# Mutations in a nanobody modelled against a bacterial ArsR-type protein

Target, a bacterial HTH arsR-type domain-containing protein: MDTTDFIDQQEHIETAARALKAIAHPLRLKILCVLGGAEICVQDIVEAVGTSQSNISQHLAIMRDKRVLLARKDANRVYYRIGDPRTLQLIGLMREAFCGEPCRPAKRN

Starting nanobody: QVQLQESGGGLVQAGGSLRLSCAASGSISEILEATWYRQAPGKQREWVATMVPNWPIRYASSVEGRFTLSRDNAKNTVYLQMNSLKPEDTAVYYCNLIDEDGDYWGQGTQVTVSS

Folding the sequences together gives this model.
Amino acid sequence: MDTTDFIDQQEHIETAARALKAIAHPLRLKILCVLGGAEICVQDIVEAVGTSQSNISQHLAIMRDKRVLLARKDANRVYYRIGDPRTLQLIGLMREAFCGEPCRPAKRN
Amino acid sequence: QVQLQESGGGLVQAGGSLRLSCAASGSISEILEATWYRQAPGKQREWVATMVPNWPIRYASSVEGRFTLSRDNAKNTVYLQMNSLKPEDTAVYYCNLIDEDGDYWGQGTQVTVSS
């Protein structure tokens, strides 16, 4: 990515800021780490994260509406995955920089 | 433009193994994500496995421990090693690669597992 082009375009800076705001929440970051590169149904996300299903569903819906997550309905389950692999790269770097630990993978990896 | 070609499918008996390949033709940038999907007749596409650099490789629970996703950067090729195959693994397998410039799909390779 050419940093000069990014900085010279105000619209791109604001888009980047909105994307960062969309993930800047402790529960959302935890959900993103649980997802990793996988596609996981809501029930398994709730089990891995350990808070109420209504709380998890609210954050999943927000991140889907902000285009951070993609949703797929299959039979009676809704599955989520991260839409852009660069989101995972960013989360990984943030964990290393601020916490010194990588994100924990989903319990099946 | 980048084109993906899956290969390595075929007919195999239950318990057997196959190695699928996903080869990119043309100029592809650094791979940001490699994913295998599969689709059985009359069913929706199912996620199988994903590799993102610097993250653990992830597998669907139905294939974990039996399938291994790997990559050969020198050949711009991604592989899916499928061991202990079951009739339920019968499907068309699709490769998806994402780089800085695009999101690319192959046309699929048929895998048929007989009991």

The target site considered here spans helical residues (C33–L35, P85, R86, L88, Q89, I91 and G92), strand residues (R72–D74 and R81) and loop residues (G36–I40 and C103). All structures and binding effects below come from computation, not experiment.

Numbering is sequential along each chain, with no antibody scheme applied. Residues belong to the nanobody unless marked as the target's. Each mutant is built on and compared with the current lead, initially the starting nanobody, which has no reliable pose on the target.

## E33D + P53T

The interface after E33D + P53T is predicted to be less stable. The CDR1 mutation shortens an acidic side chain, while the CDR2 mutation replaces proline with a small polar residue. Neither lead nor mutant docks convincingly, so contacts cannot explain the decline.

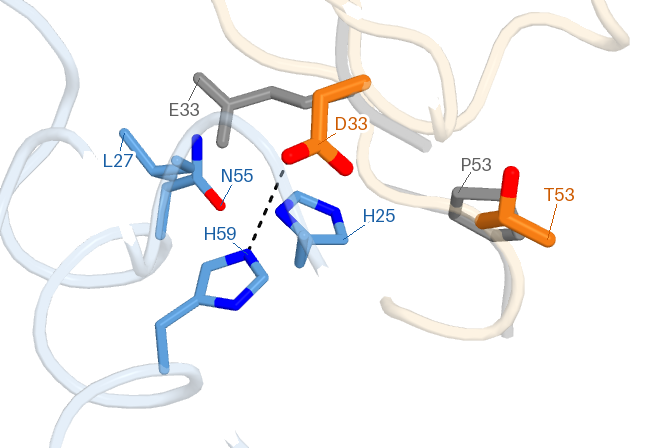
E33D + P53T near target H25, L27, N55 and H59, with the old binder laid onto the new pose; old side chains are gray, new ones orange and target residues blue. Here and below, any dashes link polar atoms that lie close in one sampled model; the discussion ignores those that don't recur across predictions.

## I98L

I98L is predicted to hurt binding. This CDR3 mutation keeps the side chain's size and hydrophobicity but moves its branch point. The pose remains uncertain and offers no explanation.

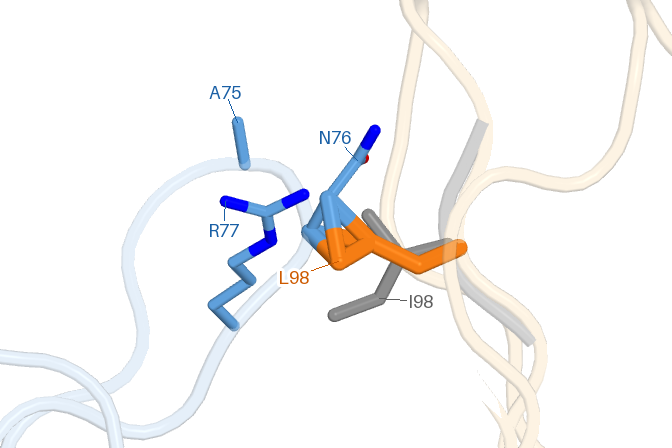
I98L near target A75, N76 and R77, with the old binder laid onto the new pose.

## P53R

Introduced into the starting nanobody, P53R is a predicted setback. It gives CDR2 a long, positively charged side chain and a freer backbone, but no dependable contact emerges.

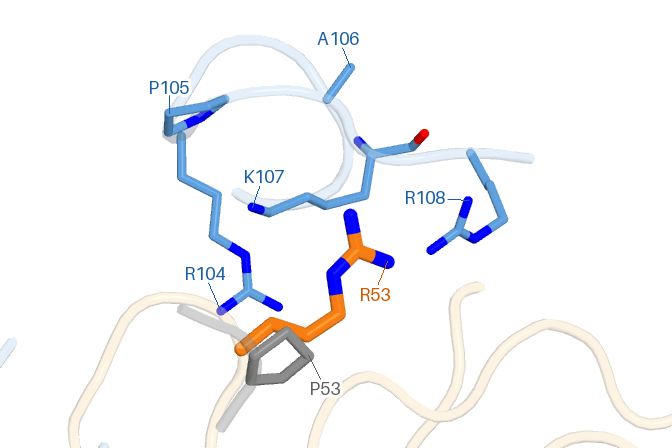
P53R near target R104–R108, with the old binder laid onto the new pose.

## E33H + T50H

With E33H + T50H, the modelled interface is less stable. Imidazole rings replace an acid in CDR1 and a small hydroxyl-bearing residue in CDR2. The binder's placement is still unresolved, and the two effects cannot be separated.

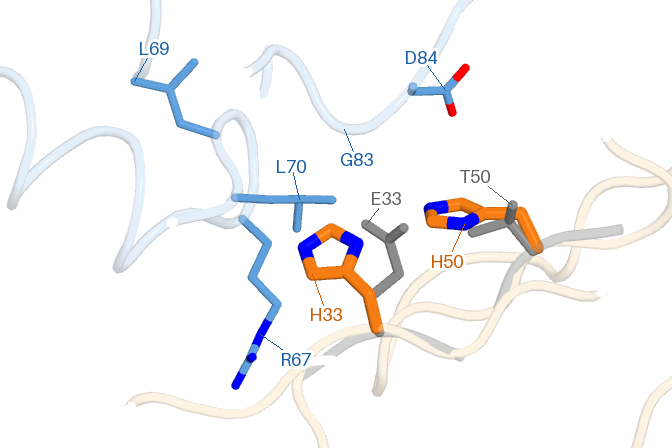
E33H + T50H near target R67, L69, L70, G83 and D84, with the old binder laid onto the new pose.

## P56L + I57Y

P56L + I57Y is expected to weaken binding. Both mutations enlarge CDR2 side chains, and the first removes a proline's backbone constraint. The added bulk yields no trustworthy pose from which to read a cause.

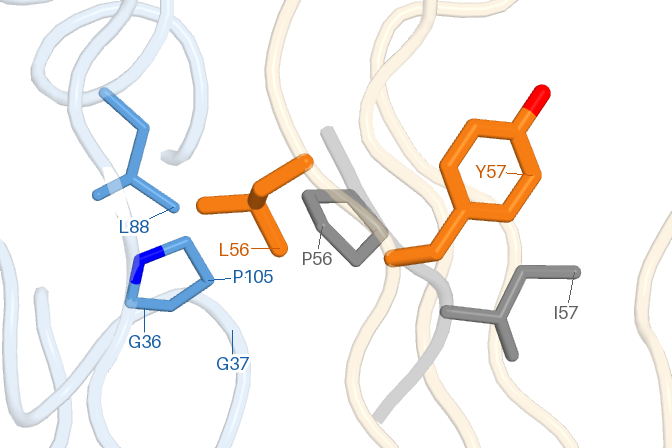
P56L + I57Y near target G36, G37, L88 and P105.

## T50A + R58P

T50A + R58P is a computed setback for binding. CDR2 loses a hydroxyl and a guanidinium group, both capable of hydrogen bonding, although neither has an established partner in this background. The starting nanobody remains the current lead.

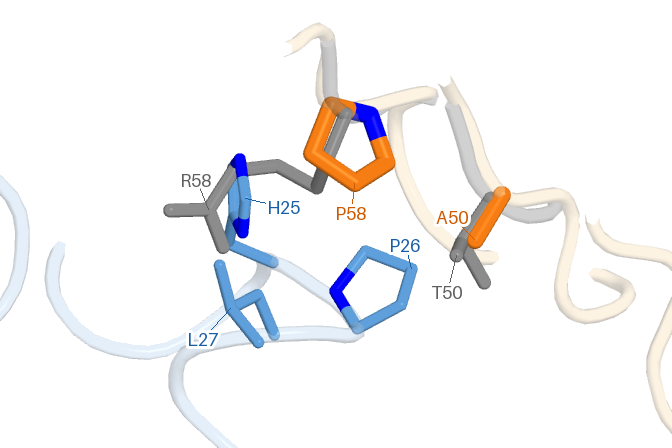
T50A + R58P near target H25, P26 and L27, with the old binder laid onto the new pose.

## E33Q

The interface after E33Q is predicted to be far more stable. A defined pose appears, with Q33 in CDR1 resting against target P85. L32 and I98 also touch that proline, and T50 meets the target's loop at G37.

Glutamine keeps glutamate's length but drops its charge, which plausibly makes it easier to bury beside a nonpolar ring. The earlier aspartate retained the charge, and histidine was tested only alongside T50H. The E33Q mutant becomes the current lead.

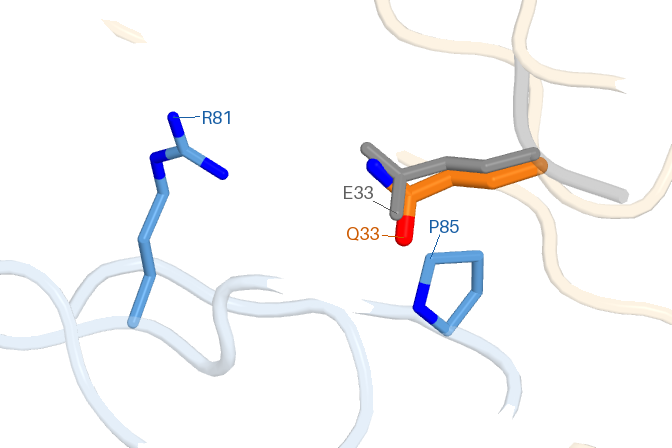
E33Q near target R81 and P85.

## T50D + I98F

T50D + I98F is predicted to hurt binding severely. In the lead, T50 lies against target G37 and hydrogen-bonds to its backbone, while I98 packs against target P85. The mutant has no reliable pose. A charge beside the target's loop or a bulky ring beside its proline could each be responsible.

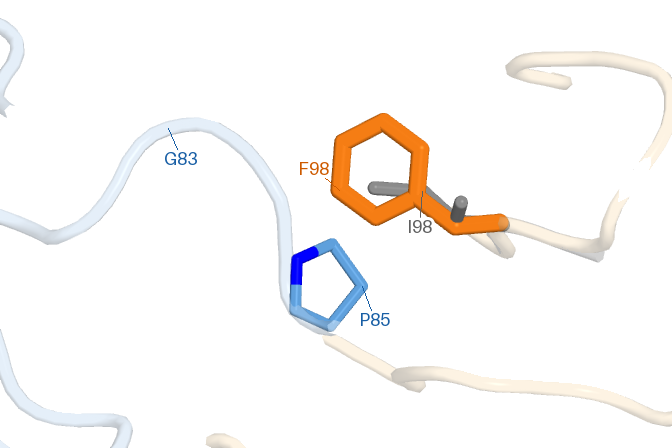
I98F near target G83 and P85, with the mutant laid onto the earlier design's pose.

## I57P + I98Y

Introduced into the lead, I57P + I98Y is a major predicted setback. Y98 preserves the contact with target P85, and position 57 merely trades a glancing contact with target R108 for one with target N109. These contacts do not explain the loss, though proline may distort CDR2 or tyrosine may fit less well than isoleucine.

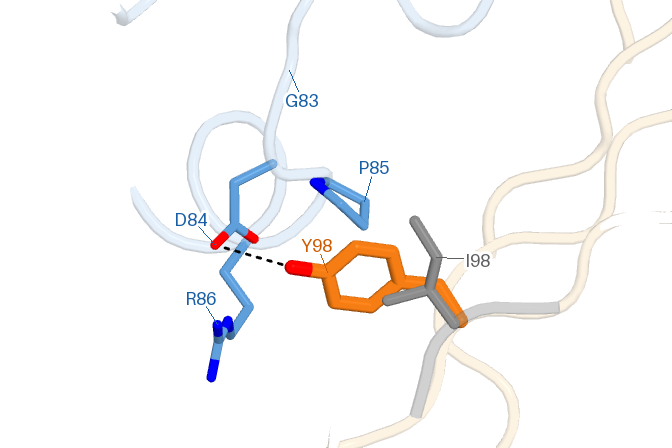
I98Y near target G83, D84, P85 and R86.

## P56M

With P56M, the modelled interface is much less stable. P56 only grazes target R108, yet replacing it with flexible methionine leaves the binder without a convincing placement. The proline may therefore matter more for shaping CDR2 than for touching the target.

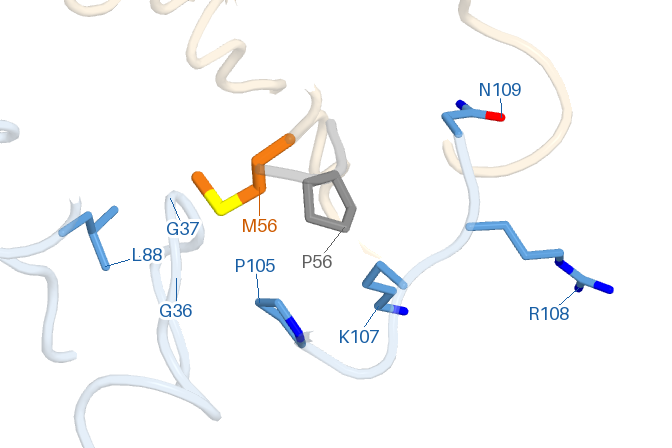
P56M near target G36, G37, L88, P105 and K107–N109, with the mutant laid onto the earlier design's pose.

## P56L

P56L is expected to weaken binding sharply. Tested here without I57Y, it again gives no defined pose, where the lead's proline brushes target R108. Branched and unbranched hydrophobic replacements thus fare alike, consistent with a need for proline's rigidity or compactness.

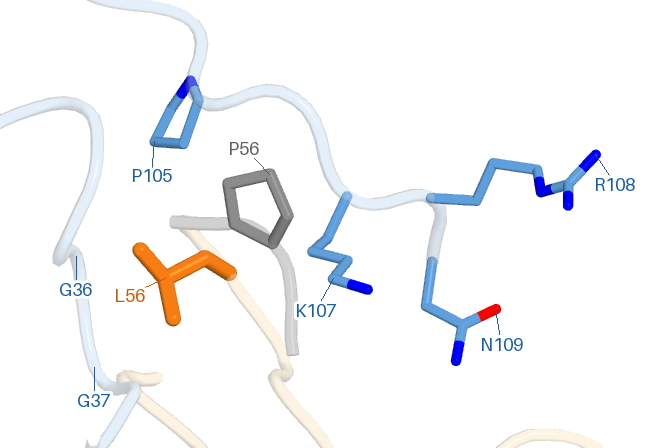
P56L near target G36, G37, P105 and K107–N109, with the mutant laid onto the earlier design's pose.

## L32W

L32W is a large computed setback for binding. Both leucine and tryptophan at this CDR1 position pack against target P85 and R86, so the partners alone do not account for it. The rigid indole may fit this helical surface less well than the smaller aliphatic chain.

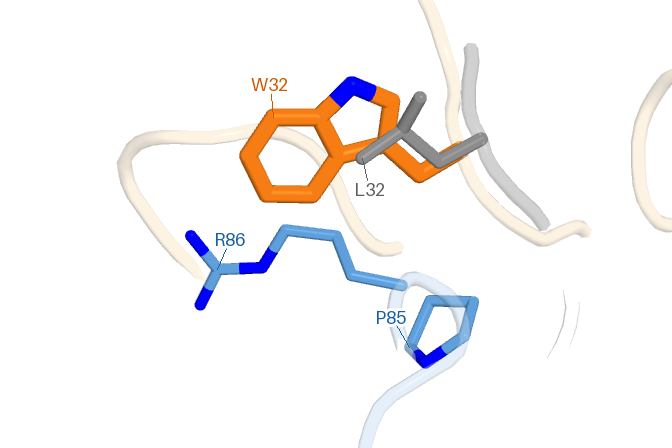
L32W near target P85 and R86.

## L32Y + I57R

The interface after L32Y + I57R is predicted to be less stable. Y32 keeps the contacts with target P85 and R86, while R57 loses isoleucine's marginal contact with target R108 and finds no lasting partner. The result fits a preference for leucine over aromatics at position 32, but the new positive charge could also contribute.

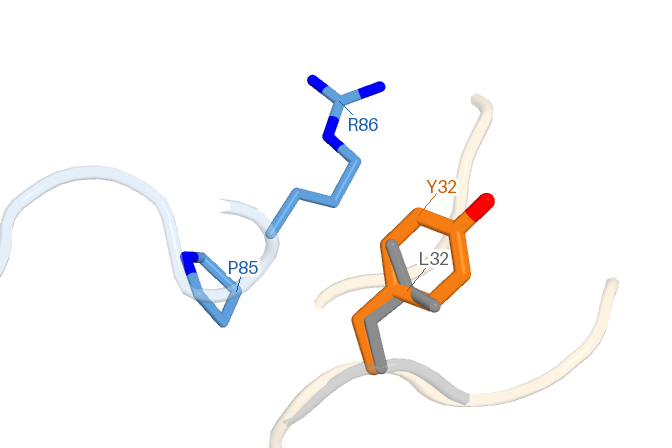
L32Y near target P85 and R86.

## P53R + N54G

P53R + N54G is predicted to help binding. Neither original CDR2 residue has a persistent target contact. R53 now hydrogen-bonds to target Q89 through both its backbone and its side chain, while G54 stays out of steady contact.

Unlike proline, arginine offers a backbone NH and side-chain donors suited to a glutamine amide, and glycine may let the loop turn to present them. P53R alone was unfavorable in the starting nanobody, so its value may depend on Q33, G54 or both. The pair is carried forward with E33Q as the current lead.

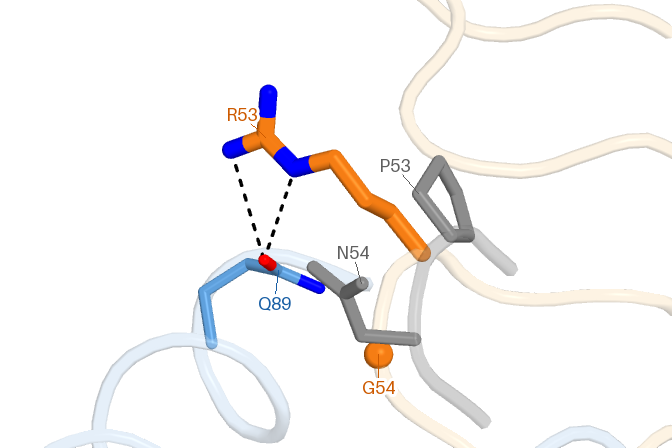
P53R + N54G near target Q89.

## R53S + R58S

Introduced into this lead, R53S + R58S is a severe predicted setback. R53 bonds to target Q89, while R58 hydrogen-bonds to the backbone of target V34 and L35 and lies against target A38. With two serines, the pose becomes unreliable. Serine is probably too short to replace these side-chain bonds, although the loss cannot be apportioned between the positions.

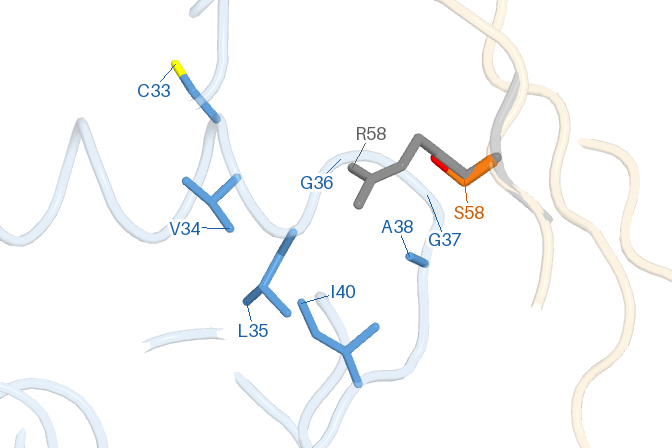
R58S near target C33–A38 and I40, with the mutant laid onto the earlier design's pose.

## R58N

With R58N, the modelled interface is far less stable. No dependable pose remains even though R53 is retained, which shows that position 58 is sensitive on its own. Arginine plausibly suits the backbone carbonyls of target V34 and L35, at the end of a helix, whereas asparagine lacks both its reach and its charge.

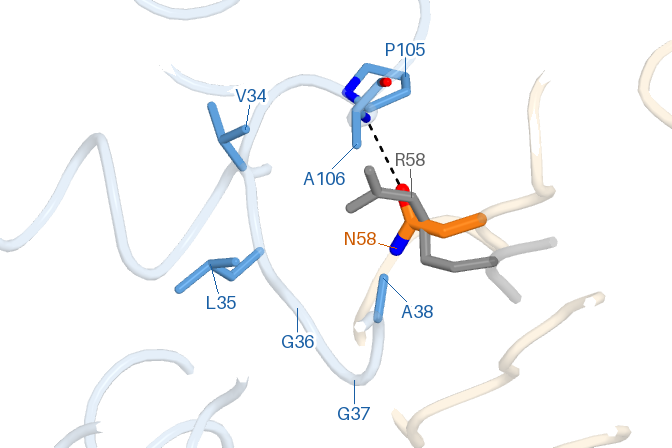
R58N near target V34–A38, P105 and A106.

## W55V

W55V is expected to weaken binding greatly. W55 in CDR2 packs against target C33, L88, I91 and C103 and hydrogen-bonds to the backbone of target L88. The valine mutant has no settled placement. Although hydrophobic, valine can neither span this patch nor replace the indole NH, which likely explains the loss.

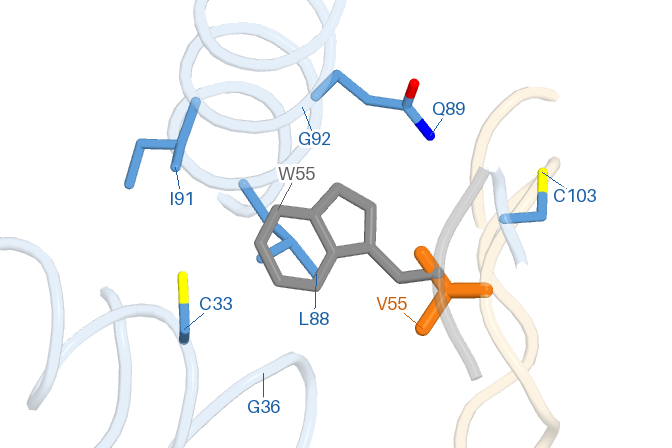
W55V near target C33, G36, L88, Q89, I91, G92 and C103.

## V52G

V52G is a large computed setback for binding. V52 in CDR2 rests against target L88, and with glycine the complex is no longer well defined. Removing the side chain probably leaves a gap at this hydrophobic contact and may also loosen the loop that carries R53 and W55.

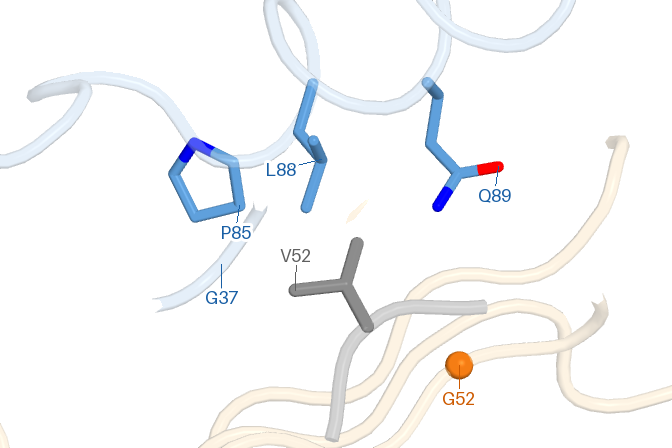
V52G near target G37, P85, L88 and Q89.

## The final design and what the target favors

The best design overall is E33Q + P53R + N54G. It is predicted to bind far better than the starting nanobody, with moderate confidence in the modelled interface.

Final nanobody: QVQLQESGGGLVQAGGSLRLSCAASGSISEILQATWYRQAPGKQREWVATMVRGWPIRYASSVEGRFTLSRDNAKNTVYLQMNSLKPEDTAVYYCNLIDEDGDYWGQGTQVTVSS

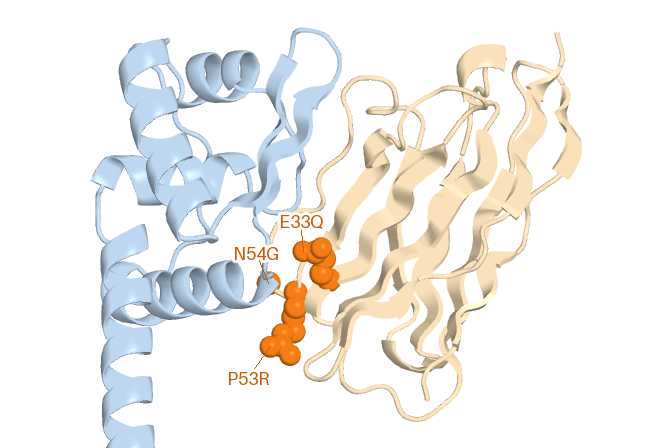
The whole final complex, with the target pale blue, the binder pale orange and the side chains that differ from the start as orange spheres.

The predictions favor an interface carried mainly by CDR2. Its hydrophobic center needs a large side chain that can donate a hydrogen bond, as W55 does among target C33, L88, I91 and C103, supported by a compact nonpolar V52 against target L88. Around that center they favor hydrogen-bonding residues of suitable reach: long R58 for the backbone of target V34 and L35, small T50 for target G37, and R53, paired with G54, for target Q89. P56 appears to be worth keeping for loop shape.

At the target's P85–R86 surface, the models favor neutral Q33 and aliphatic I98 against the proline, and L32 against the arginine. Two framework residues, never mutated here, extend the contact: W47 packs against target A38 and E39, and Q44 hydrogen-bonds to target R72 and the backbone of target K73.

The predictions argue against an acid at position 33, smaller side chains at 52, 55 or 58, larger hydrophobic ones at 56, and tryptophan at 32. Tyrosine at 32, aromatics at 98 and substitutions at 50 or 57 also look unfavorable, although that evidence comes only from paired mutations.